# Side chain by side chain: a minibinder for adenylate kinase

The starting design is a 64-residue minibinder, two helices joined by a loop, modelled against bacterial adenylate kinase.

Target: MQLILLGLPGAGKGTQAQLLAQQLGLLHISTGDMFREAVAEGTELGKRAQEFMAAGALVPDEVTIGMLLARIARPDAAEGIMLDGFPRTIPQAEALDAALAAQGRGIDAVLYIQVPEELLMARLTGRWSCTGAGCGAIYHELTNPPAVAGKCDKCGEALSQRADDRPETVTNRLATNRAWTEALAEFYGKQAKLHGIDGTGAPADVTSRLLAALEAVSAQSGKA

Starting binder: SEIREFRLFLEAIVERLLRQVNEAKRRGASEERVRELEEQYAYHLNILEQVEMEERRQEARARQ

This is the structural model for those sequences.
Amino acid sequence: MQLILLGLPGAGKGTQAQLLAQQLGLLHISTGDMFREAVAEGTELGKRAQEFMAAGALVPDEVTIGMLLARIARPDAAEGIMLDGFPRTIPQAEALDAALAAQGRGIDAVLYIQVPEELLMARLTGRWSCTGAGCGAIYHELTNPPAVAGKCDKCGEALSQRADDRPETVTNRLATNRAWTEALAEFYGKQAKLHGIDGTGAPADVTSRLLAALEAVSAQSGKA
Amino acid sequence: SEIREFRLFLEAIVERLLRQVNEAKRRGASEERVRELEEQYAYHLNILEQVEMEERRQEARARQ
Repeated sequence: MQLILLGLPGAGKGTQAQLLAQQLGLLHISTGDMFREAVAEGTELGKRAQEFMAAGALVPDEVTIGMLLARIARPDAAEGIMLDGFPRTIPQAEALDAALAAQGRGIDAVLYIQVPEELLMARLTGRWSCTGAGCGAIYHELTNPPAVAGKCDKCGEALSQRADDRPETVTNRLATNRAWTEALAEFYGKQAKLHGIDGTGAPADVTSRLLAALEAVSAQSGKA
Repeated sequence: SEIREFRLFLEAIVERLLRQVNEAKRRGASEERVRELEEQYAYHLNILEQVEMEERRQEARARQ
């Protein structure tokens, strides 16, 4: 079973991807883990990463696509995958679909976690980062608060809010991410693979809705 | 530590792109130019957010 999670910033996509992959026995493939591996292991893609880091250069989309294709070709990806943070562009979605098709596989469902914009605003503006040099711990007032307000649990340094988490920038940030996310939702919607999920309420309730949607997909696949 | 260094690099890139978007709008740059900058901003911000999530997962595992 090959699944994609979509959602705007603040929708809880990463948390749900981790929980759902664990419960279904799927390999959780995230952009963050792939970049971590690339930079730690000195692969050819990791060497490219070091070059653009040293130059202060933009991350090329071809690097991200290359990492994804290499990751899904590995034997541990054969039993089922949960994709988080991929695809983000139509070329990435096309490359992903083609690579899976070459393996006799395809995306079975795309789960779009939907949350009202005012709640996303609250979730994004509630995020705080540790100011400690080399620490970078991340907290959230609603979902992952520090033990002591304004202080990092890990190193005790003060917490601060990123400039792009401030209210004055979050509206533009959501609009930009919405355009990207809706293009992918339309792409997979045309394949009858898109499932919209209410992302409000407790995390366990959202997980239950995701599982219910997947049960319906499995029943329909087996009979259609 | 390598993932932390990469996150800090991405934060610098994202901050630079946001400034460039705002400056392009203020100067009245073409719609195509502004769109190009906004797409780069969204792309790098998505990578940054995924890297931030991975760091949090690693920290949660280390505490358990």

The binder's first helix lays F6, F9, I13 and L17 across a hydrophobic target patch that includes F35, M53 and L58. Its second helix forms salt bridges with the target's R36, R127, R162 and R173. All structures and binding effects here are model predictions, and experiments might show something different.

## Step 1: F6->I + R16->Q

Q: Does F6->I + R16->Q strengthen, weaken or preserve binding?

A: It weakens it greatly, by this prediction. On the first helix, binder F6 rests against target F35, V39 and M53, while binder R16 hydrogen-bonds to the backbone of target G56. The variant cannot be placed reliably. Losing the aromatic ring may hurt, but neither mutation is tested alone.

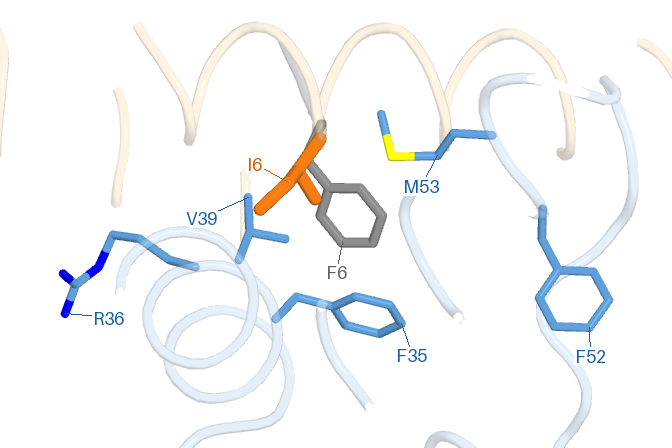
F6->I near target F35, V39 and M53, with the old side chain gray, the new one orange and target residues blue. Only one of the repeated predictions is pictured each time, with dashes for its possible hydrogen bonds; some don't hold up in repeat predictions, and the text doesn't count them.

## Step 2: L10->F

Q: What happens to binding in the L10->F variant?

A: It is predicted to stay put. Leucine only grazes target V59, whereas phenylalanine reaches target F35. The binder's Y43 and H44 lose contacts with target V59, perhaps cancelling any benefit.

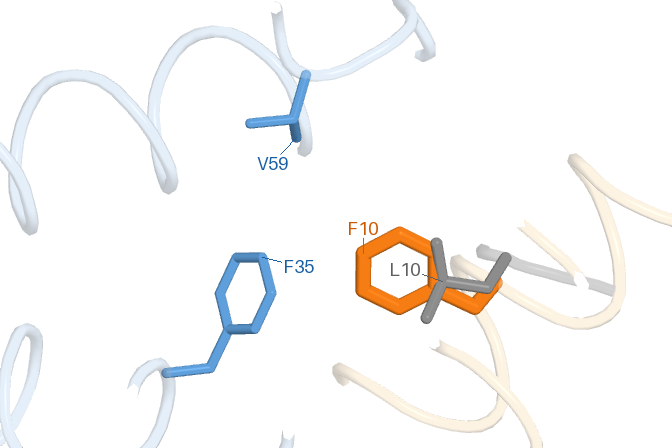
L10->F beside target F35 and V59.

## Step 3: E49->F + E52->W

Q: Should E49->F + E52->W be considered a gain-of-binding variant?

A: No, predicted binding falls sharply. These second-helix glutamates pair with target arginines, E49 with R173 and E52 with R127 and R162. With aromatics in their place, no dependable binding arrangement emerges. Bulky, neutral rings probably suit this positive surface poorly.

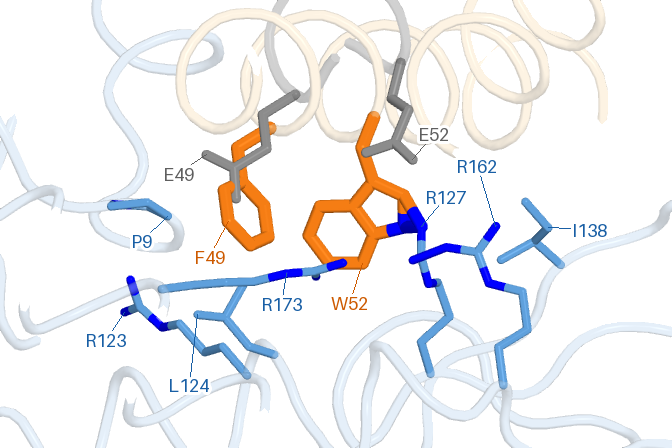
E49->F + E52->W among target R127, I138, R162 and R173.

## Step 4: I3->Y + Y43->H

Q: Would I3->Y + Y43->H bind more weakly than the running best, or more strongly?

A: Probably neither; the predictions are roughly equal. Binder Y3 keeps isoleucine's contact with target R36 and adds hydrogen bonds to it and target D33. Binder H43 trades tyrosine's hydrogen bonds to target P60 and T64 for one to the V59 backbone. Gains and losses may balance.

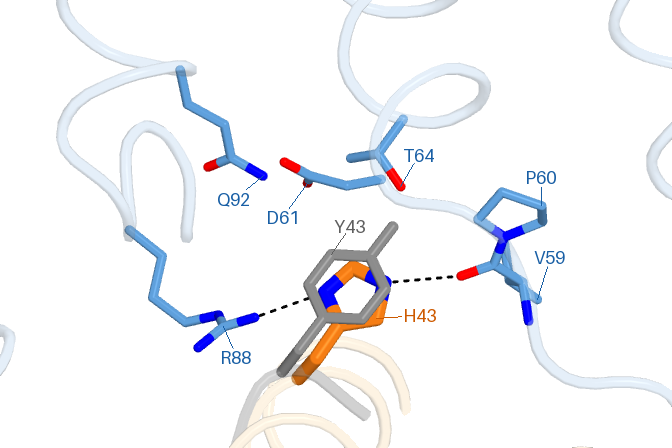
Y43->H near target V59, P60, T64 and R88.

## Step 5: A42->L + R63->D

Q: Would A42->L + R63->D make the binder better?

A: Probably not; modelled binding looks unchanged. Binder A42 touches target T176, and leucine extends to target R173 and W180 without evident reward. Position 63, at the binder's tail, has no lasting contact with either charge.

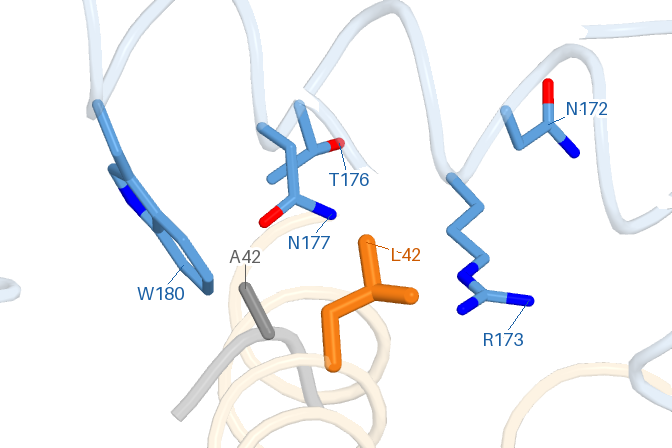
A42->L beside target R173, T176 and W180.

## Step 6: E11->R

Q: Does E11->R raise binding?

A: It does, by a large predicted margin. The first-helix glutamate only brushes target R162. Arginine forms a salt bridge with target D164, which seems to outweigh sitting near the positive R162. Binder Y41 also gains a hydrogen bond to that aspartate. This variant replaces the start as the running best.

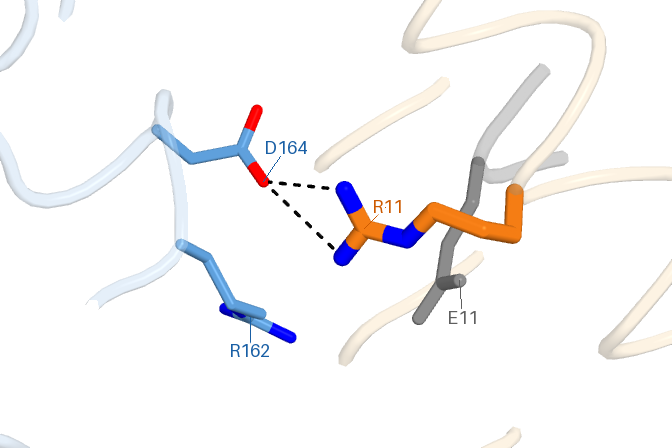
E11->R beside target R162 and D164.

## Step 7: R11->M + M53->H

Q: Does R11->M + M53->H strengthen, weaken or preserve binding?

A: It weakens it greatly, by this prediction. Methionine at binder position 11 finds no stable partner, and target D164 loses both the salt bridge and its hydrogen bond to binder Y41. Binder H53 keeps the old contact with target G14 and adds T15. Step 6 makes the missing arginine the likelier cause, though histidine may contribute.

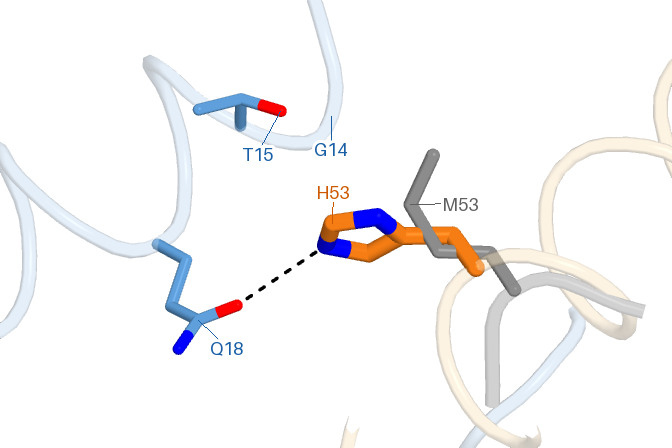
M53->H near target G14, T15 and Q18.

## Step 8: A29->E

Q: What happens to binding in the A29->E variant?

A: It is expected to hold steady. This position lies in the binder's loop, where neither side chain engages the target.

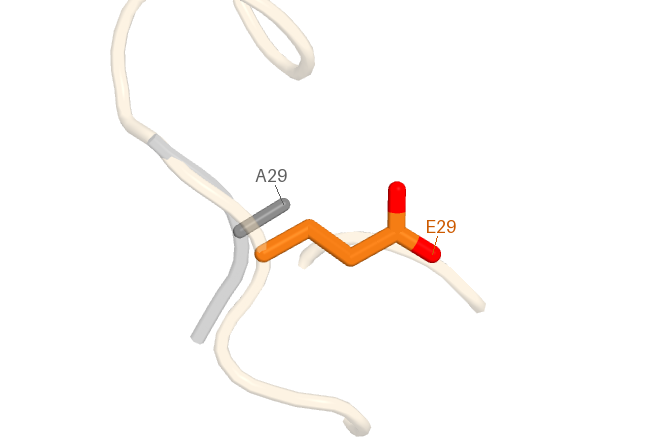
A29->E, with no target residue close enough to draw.

## Step 9: Y41->K + N46->F

Q: Should Y41->K + N46->F be considered a gain-of-binding variant?

A: No, it is predicted to lose binding. Binder Y41 hydrogen-bonds to target D164 and leans on T169 and R173, while lysine merely skims T169. Binder F46 gains contact with target T31 and G85 but gives up asparagine's hydrogen bond to target N177. The added bulk apparently cannot repay those losses.

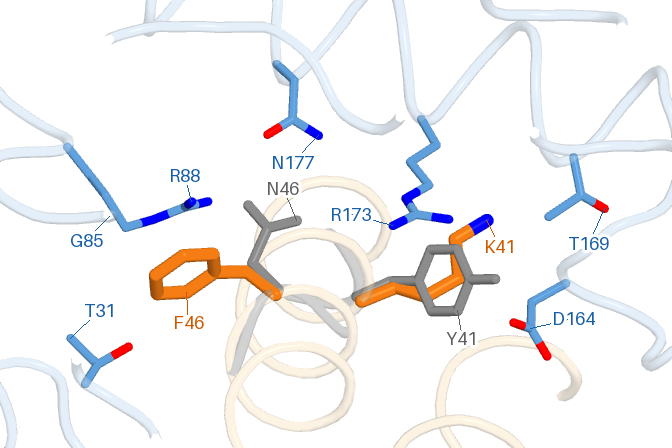
Y41->K + N46->F among target T31, G85, D164, T169 and N177.

## Step 10: I3->K + F9->G

Q: Would I3->K + F9->G bind more weakly than the running best, or more strongly?

A: More strongly, according to the prediction. Binder K3 stays against target R36 and adds a salt bridge to target E37. Glycine gives up the contacts binder F9 makes with target F52, M53 and G56. The binder shifts, bringing its F6 onto target R36 and V39 and its L10 onto target M53. The new charge pair, the new seating or both could be responsible. Both mutations join the running best.

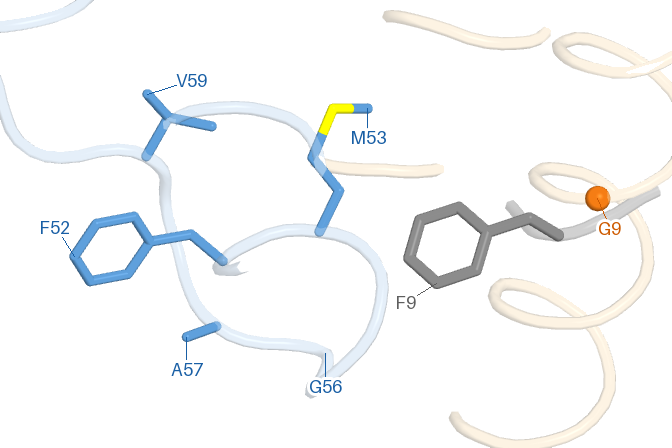
F9->G near target F52, M53 and G56.

## Step 11: Q40->R

Q: Would Q40->R make the binder better?

A: Probably not; computed binding looks unchanged. Glutamine sits at the fringe of target G56, A57 and L58. Arginine also reaches target A55, but just as lightly, and none of these offers an opposite charge.

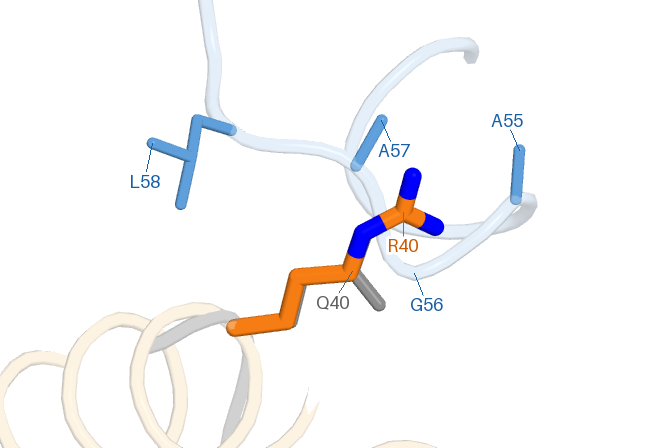
Q40->R alongside target A55, G56, A57 and L58.

## Step 12: E38->Q

Q: Does E38->Q raise binding?

A: It doesn't; predicted binding is flat. Glutamine still touches target N172 but drops glutamate's hydrogen bond to it, suggesting that this bond contributes little.

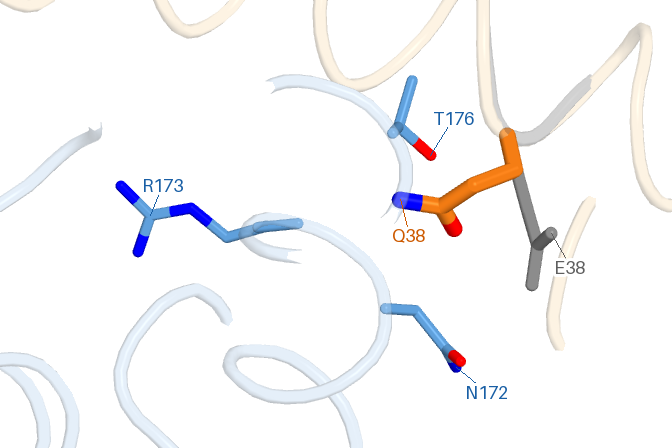
E38->Q near target N172, R173 and T176.

## Step 13: G9->F

Q: Does G9->F strengthen, weaken or preserve binding?

A: It preserves it, by this prediction. The restored ring meets target Q50, M53 and A54, where glycine has no lasting contact, while binder L10 and I47 lose touch with target M53. Glycine thus seems dispensable, which points to binder K3 as the likelier source of step 10's gain. The running best keeps G9.

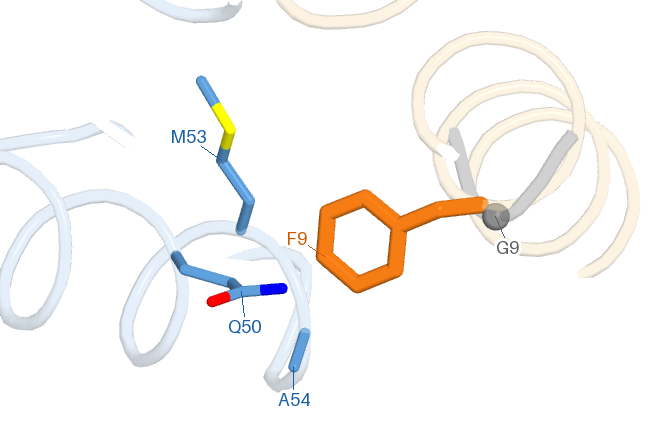
G9->F beside target Q50, M53 and A54.

## Step 14: E52->Q

Q: What happens to binding in the E52->Q variant?

A: It stays about level in the model. The salt bridge to target R162 fades to a glancing contact, while binder N46 gains a hydrogen bond to target R173. This charge appears expendable here, so step 3's decline may owe more to bulk or to losing binder E49.

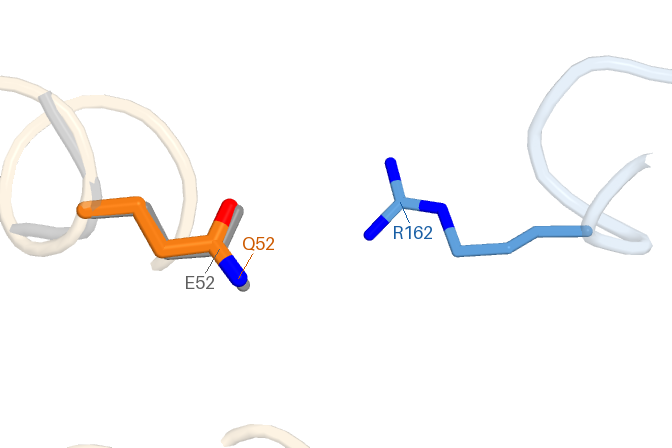
E52->Q beside target R162.

## Step 15: E55->W

Q: Should E55->W be considered a gain-of-binding variant?

A: No, the predicted effect is neutral. Glutamate's salt bridge with target R36 gives way to tryptophan lying against target G134 and G136, apparently an even trade.

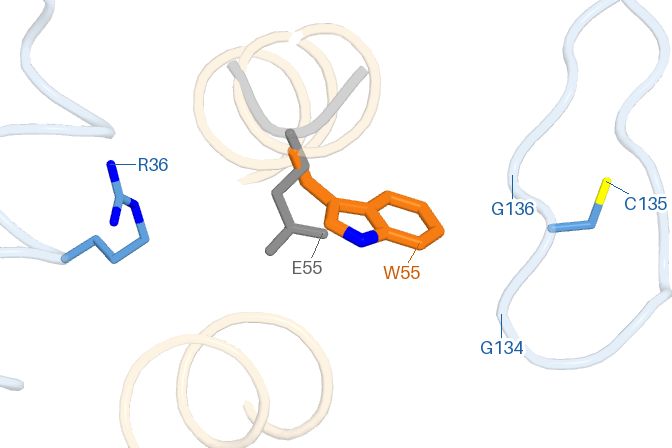
E55->W near target R36, G134 and G136.

## The resulting design: I3->K + F9->G + E11->R

The overall best comes from step 10, and its predicted binding ranks far above the start's.

Final binder: SEKREFRLGLRAIVERLLRQVNEAKRRGASEERVRELEEQYAYHLNILEQVEMEERRQEARARQ

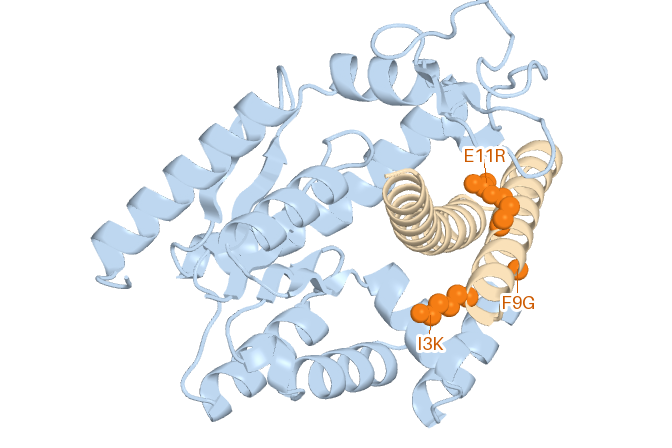
The whole complex, with the target pale blue, the binder pale orange and I3->K + F9->G + E11->R marked by orange spheres.

## What this target wants from a binder

The predictions most clearly favor arginine at binder position 11, paired with target D164. With less certainty, since the evidence comes from double mutations, they favor lysine at binder position 3 facing target E37, an aromatic ring at 6 on the hydrophobic patch, hydrogen-bonding tyrosine and asparagine at 41 and 46, and glutamate at 49 facing target R127 and R173.

They disfavor paired aromatics at binder positions 49 and 52, and the combinations that remove F6 and R16, R11 and M53, or Y41 and N46. Larger side chains at binder positions 9, 10, 42 and 55 are tolerated, but their new contacts bring no clear predicted gain.